# Mutations in a minibinder against a helix-turn-helix regulator

The binder covers a largely helical patch of its target, together with neighboring loop and strand residues. This surface carries serines, a tyrosine, a few aliphatic side chains and charges of both signs. The target is a helix-turn-helix transcriptional regulator from Burkholderiaceae, possibly a single domain of it, and the binder has 91 residues.

Target: METNPRLTPFTPILEAARSICRSKSSFYDMLDPKSARYDPDLPVPFKIGRNTFVVTEELEQYIQKKIATRCACAAMTSKRLAKGGEK

Starting design: STIEAVRMIKAIIRSMAPRLKKLGFSDEDIEDLIDEIIDNIDDEALEEFGKYAKKAKNLKTKVKALKVLLKYLPGKLKKRLKRILKKVANS

This is the structural model for those sequences.
Amino acid sequence: METNPRLTPFTPILEAARSICRSKSSFYDMLDPKSARYDPDLPVPFKIGRNTFVVTEELEQYIQKKIATRCACAAMTSKRLAKGGEK
Amino acid sequence: STIEAVRMIKAIIRSMAPRLKKLGFSDEDIEDLIDEIIDNIDDEALEEFGKYAKKAKNLKTKVKALKVLLKYLPGKLKKRLKRILKKVANS
């Protein structure tokens, strides 16, 4: 067992952007308080030497929050559509 | 910072939109070009660009600043950007 993929504590910023289906350009818009796309929940990146990273666990938590919100919203929408279809 | 450098790249390229549109670029093409450049260049190079971007106030200096990016881009994108910058500078 040379490596454990689940224990990569830092994720390079390009990989982080790709994991949420965004370009790095878009990811930086989401980090930029001056951008209309600013998302304050997104993990704050940091540098180690010349490279930029996010904390992998923070990225995972952000993704899980998005998944949970979508699942809750989808369930409520299906319920409304069923009732709305009868109305 | 890298956020600031990315903001500056976008501002500079978008400021050239009238000239890029004369070359046949749509708004979507311009945004795709921005995405391609930023995705294909590391953050160290982006910050180096930022030093030149602060001095980019007219077309000539904007083109000069963007030429800094050429040495950090992969060959196909480098050639494409070089061609675009030549045409923008000459139009």

All structures and effects here come from computational prediction, and none is measured in a laboratory. Each trial is built on and compared with the working design, the best one so far. Mutations are always in the binder.

## Trial 1: K10M and D35V

K10, in binder helix 1, packs against and hydrogen-bonds to target S25, and forms a salt bridge with target D29. D35, in helix 2, contacts target S23 and hydrogen-bonds to S25. The predicted effect of replacing both is strongly negative. No reliable complex emerges, perhaps because two nonpolar side chains cannot satisfy this polar patch.

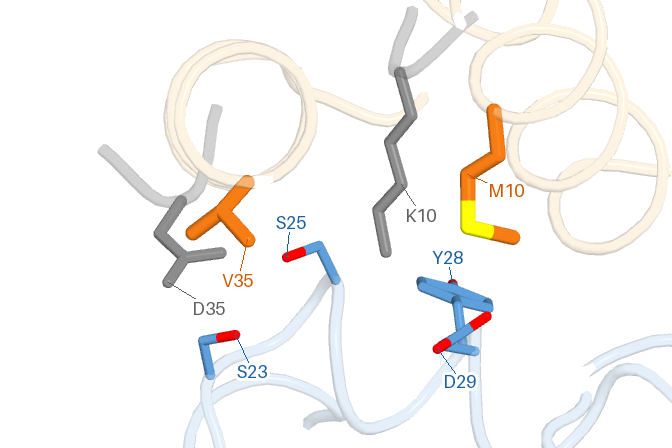
K10M and D35V near target S23, S25, Y28 and D29, with old side chains gray, new ones orange and target residues blue. Here and below, any dashes link polar atoms that lie close in one sampled model; only those that persist from model to model count as bonds in the text.

## Trial 2: K10M and E47R

K10M again removes the lysine that binds target S25 and D29, while E47R replaces a helix 3 glutamate paired with target K47. The variant is expected to be a much weaker binder, and its placement is uncertain. Both salt bridges become impossible, and arginine could repel K47, but the two contributions cannot be separated.

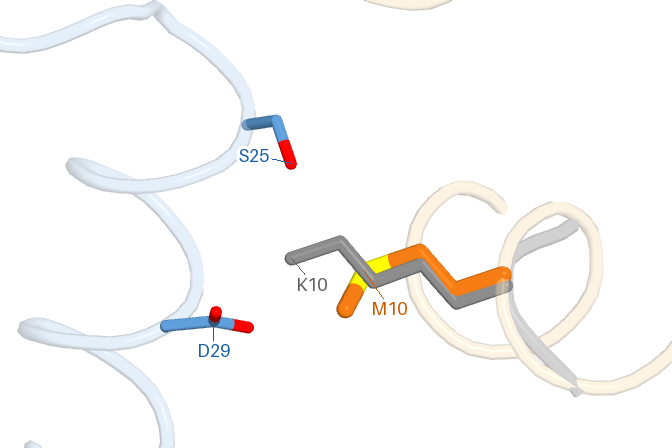
K10M, laid onto the earlier design's pose, near target S25 and D29.

## Trial 3: K10R

This mutation keeps the positive charge facing target S25 and D29. It is predicted to impair binding. Arginine retains the hydrogen bonds and salt bridge, and packs against D29 instead of S25. These similar contacts do not readily explain the loss.

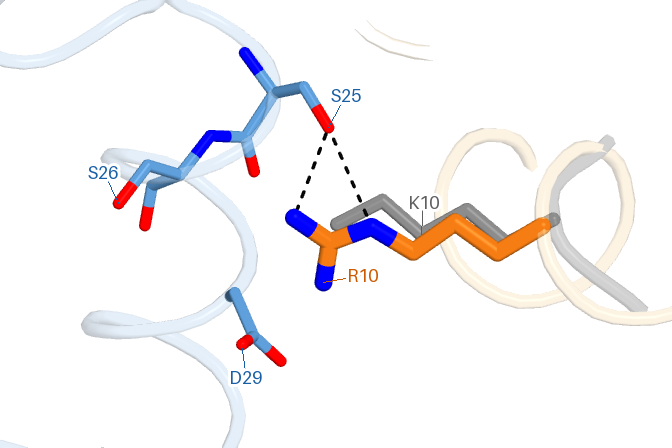
K10R near target S25, S26 and D29.

## Trial 4: V6N

V6, in helix 1, rests against target Y28. Asparagine here is expected to enhance affinity, and V6N enters the working design. N6 keeps the Y28 contact and adds a hydrogen bond to target D29, while binder D35 gains one to target S23. A small amide probably suits a site where an aromatic ring borders polar groups.

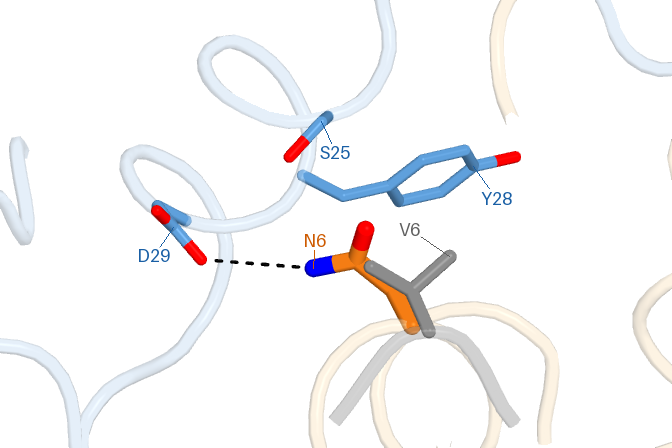
V6N near target S25, Y28 and D29.

## Trial 5: I38K

I38, in helix 2, packs against target K24 and S25, and its backbone hydrogen-bonds to K24. Lysine is predicted to impair binding severely, leaving no dependable binding arrangement. A long, positive side chain is plausibly a poor fit so close to the target's own lysine.

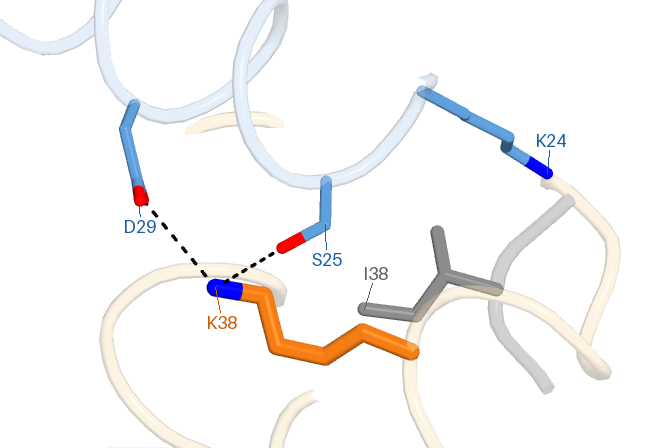
I38K near target K24, S25 and D29.

## Trial 6: D43T

D43, in helix 3, forms a salt bridge with target K24, hydrogen-bonds to target Y28 and T52, and packs on Y28. The predicted effect is large and negative. Threonine keeps the T52 bond and picks up target K47 and the R50 backbone, but loses K24 and Y28. Elsewhere, binder I38 and L46 meet Y28, while the N6 bond to target D29 and the D39 contact with target L14 disappear. The carboxylate appears to hold the wider interface in register.

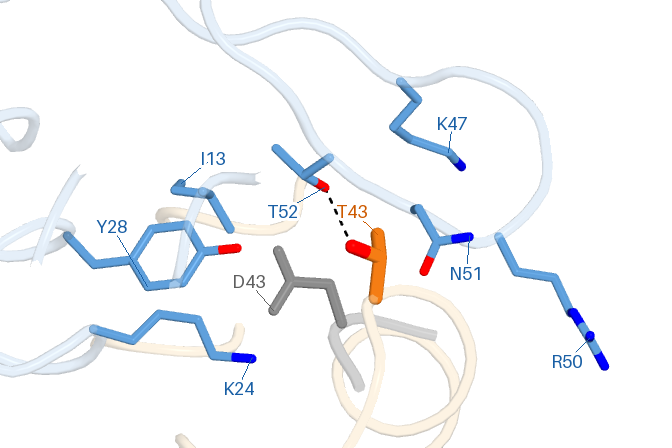
D43T near target K24, Y28, K47, R50 and T52.

## Trial 7: K10D and E44D

K10 binds target S25 and D29, and E44, in helix 3, packs against target R50 in a salt bridge. Together the mutations are expected to reduce affinity sharply, and the complex cannot be modelled with confidence. D10 would face a like charge in D29, and the shorter D44 might not reach R50. Either could be responsible.

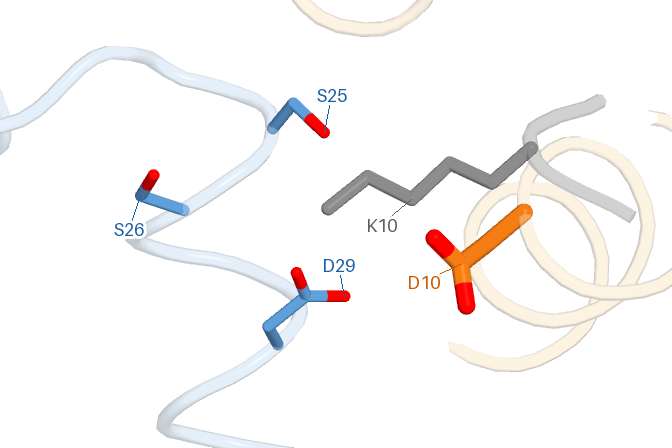
K10D near target S25, S26 and D29.

## Trial 8: I38V

This mutation removes one carbon from the side chain lying against target K24 and S25. It is predicted to improve binding and is carried forward. V38 preserves the isoleucine's contacts, and binder N6 now packs on S25 and hydrogen-bonds to its side chain and backbone. The smaller residue may let helix 1 settle closer to that serine.

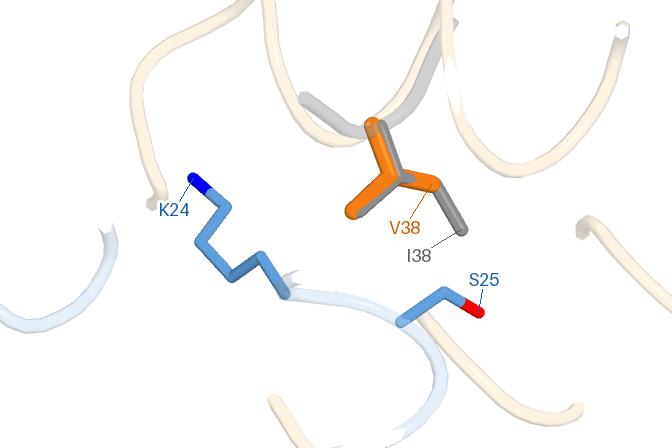
I38V near target K24 and S25.

## Trial 9: D39F

D39, in helix 2, packs against target L14 and S23 and hydrogen-bonds to the K24 backbone. With phenylalanine, the design is expected to be a far weaker binder. Only the L14 contact survives. New contacts from binder R7 to target K34 and from K10 to the S25 backbone evidently do not compensate, suggesting that the polar link to K24 matters more than added hydrophobic bulk.

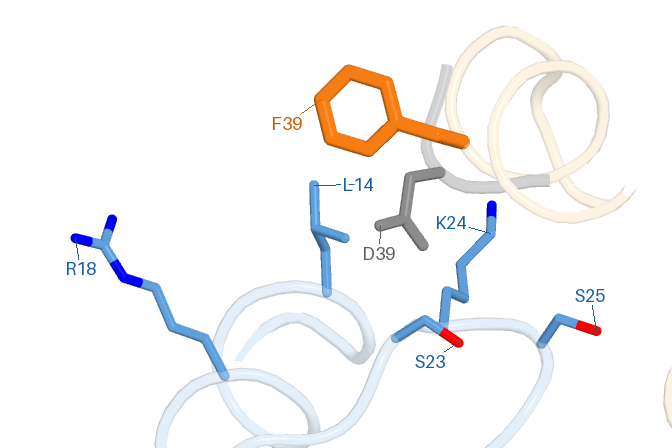
D39F near target L14, S23 and K24.

## Trial 10: K10R and D42P

By this point, K10 makes only its salt bridge with target D29. D42, in the loop before helix 3, pairs with target R50. The predicted effect is positive, and both mutations join the working design.

R10 keeps the salt bridge, packs on D29 and hydrogen-bonds to target S25, though it nears the like-charged target R37. P42 gives up R50 and only grazes target K24. Binder R7 gains packing against target K34, and N6 loses its bond to D29. Proline may stiffen the loop, but neither mutation can take sole credit: K10R was unfavorable alone, in an earlier background.

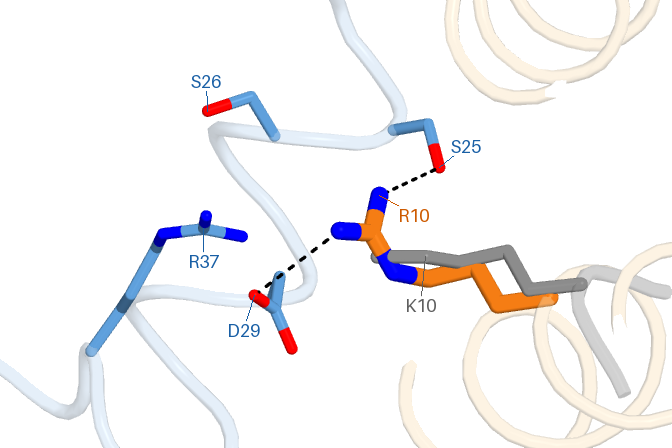
K10R near target S25, S26, D29 and R37.

## Trial 11: D35Q and D39T

D35 hydrogen-bonds to target S23, while D39 contacts target L14, S23 and the K24 backbone. Changing both is predicted to impair binding greatly, and no credible docked structure results. The replacements are polar but neutral, so charge or precise shape may matter at one or both positions.

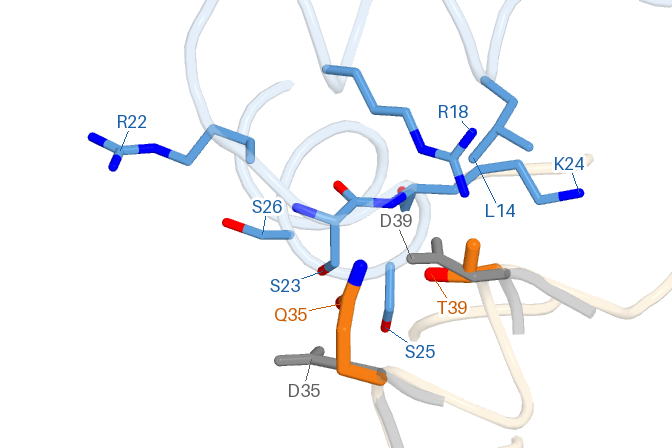
D35Q and D39T, laid onto the earlier design's pose, near target L14, S23, K24 and S25.

## Trial 12: I41T and D43A

The loop residue I41 hydrogen-bonds to target K24 through its backbone, and D43 links target K24, Y28 and T52. A large drop in affinity is expected, with the binder's position unresolved. Alanine cannot make the polar contacts of D43, which fits trial 6, although I41T may also contribute.

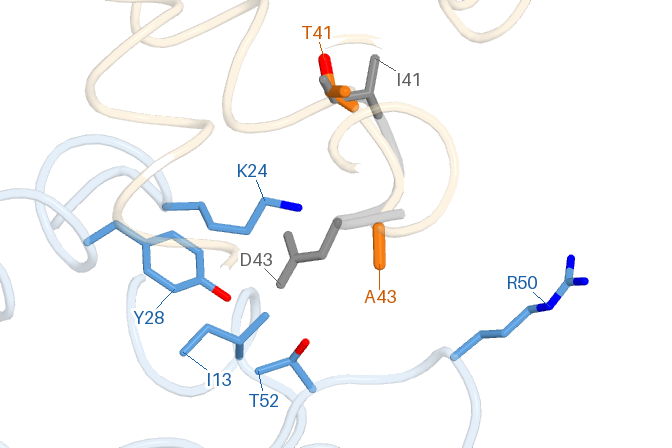
D43A and I41T, laid onto the earlier design's pose, near target K24, Y28 and T52.

## Trial 13: N6W and D35L

N6 hydrogen-bonds to target S25 and packs on Y28, and D35 bonds to target S23. The pair is predicted to impair binding heavily, yielding no trustworthy complex. Tryptophan may crowd its site, and leucine offers the serine no hydrogen bond. Their separate effects are unknown.

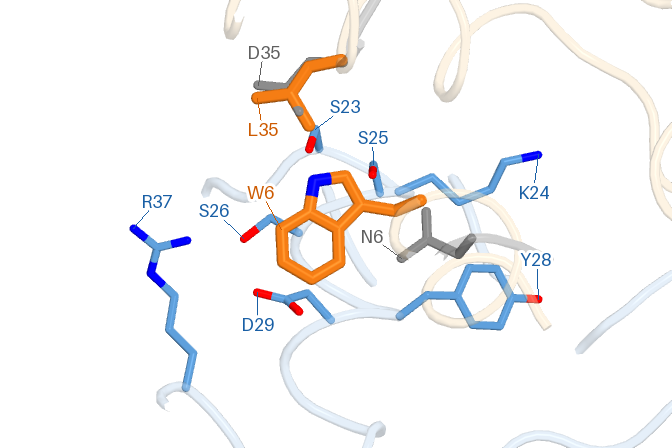
N6W and D35L, laid onto the earlier design's pose, near target S23, S25, Y28 and D29.

## Trial 14: P42Q

P42 makes only marginal contact with target K24. Glutamine is expected to reduce affinity. Its contact is equally marginal, so proline's advantage probably lies in restraining the loop.

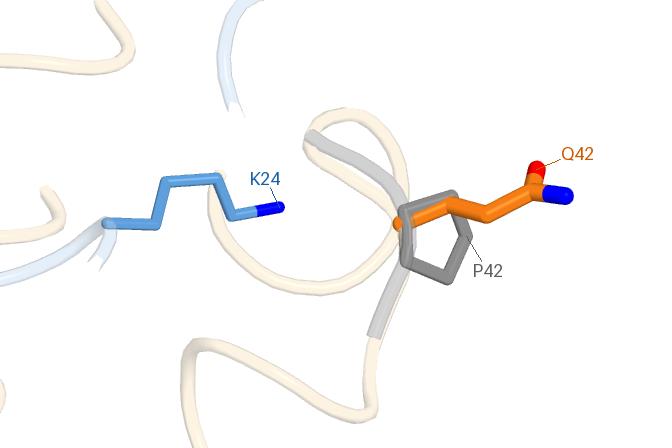
P42Q near target K24.

## Trial 15: I34S

I34, in helix 2, just brushes target S25. The predicted effect of serine is strongly negative. S34 brushes the same residue, and binder N6 even regains its bond to target D29, so the contacts do not explain the result. Isoleucine may support the binder's own hydrophobic core.

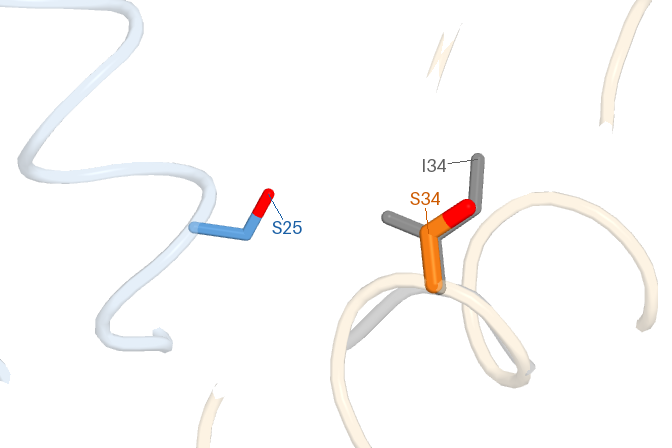
I34S near target S25.

## Trial 16: D43I

Isoleucine replaces the aspartate that binds target K24, Y28 and T52. The variant is expected to be a much weaker binder and finds no well-defined position on the target. As with threonine and alanine, the missing carboxylate is the likely cause.

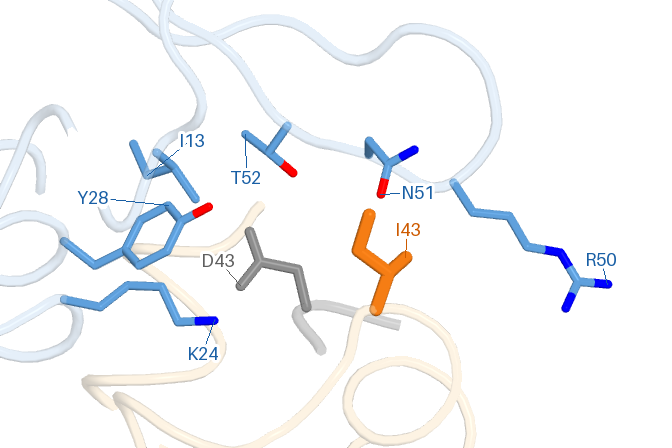
D43I, laid onto the earlier design's pose, near target K24, Y28 and T52.

## Trial 17: N6S

This mutation shortens the residue that hydrogen-bonds to target S25 and packs against S25 and Y28. It is predicted to impair binding. S6 retains only the Y28 contact, although binder R10 gains a bond to the S25 backbone. Serine seems too short to supply the amide's hydrogen bonds.

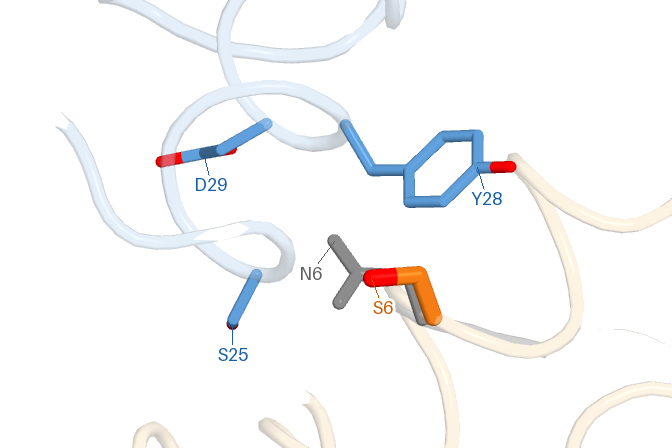
N6S near target S25, Y28 and D29.

## The resulting design

The best design comes from trial 10 and carries V6N, K10R, I38V and D42P. Its interface is modelled with confidence, and it is expected to be a much stronger binder than the starting design.

Final design: STIEANRMIRAIIRSMAPRLKKLGFSDEDIEDLIDEIVDNIPDEALEEFGKYAKKAKNLKTKVKALKVLLKYLPGKLKKRLKRILKKVANS

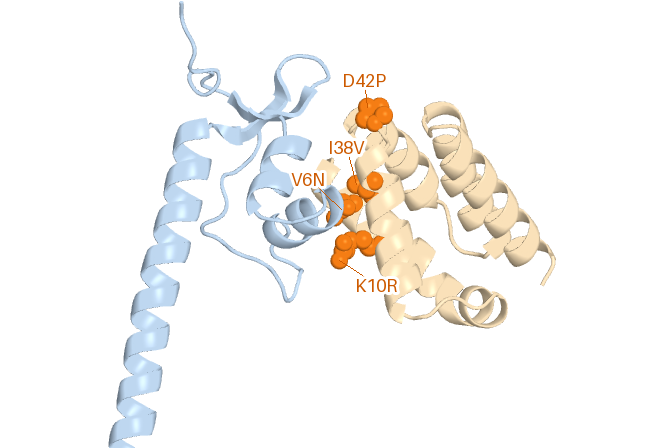
The whole final complex, with the target pale blue, the binder pale orange and side chains that differ from the start as orange spheres.

## What the predictions favor on this target

The modelled interface centers on target S23, K24, S25, Y28 and D29. The predictions favor aspartate at binder position 43, linking K24, Y28 and T52, and at position 39, bonding to the K24 backbone. Near S25, they favor asparagine at position 6 and a compact valine at 38. Position 10 appears to need a positive charge opposite D29, with arginine preferred only in the later background that includes P42. Proline at 42 and isoleucine at 34 probably help through the binder's own structure.

Binder D35, E44 and E47, facing target S23, R50 and K47, are reasonable to keep, though each is changed only alongside another mutation. Binder I3 packs on target Y28 and L31, and R7 pairs with target D32, but neither is tested.

The predictions argue against replacing the central polar contacts with hydrophobic side chains, against a lysine at position 38 beside target K24, and against removing the carboxylate at 43.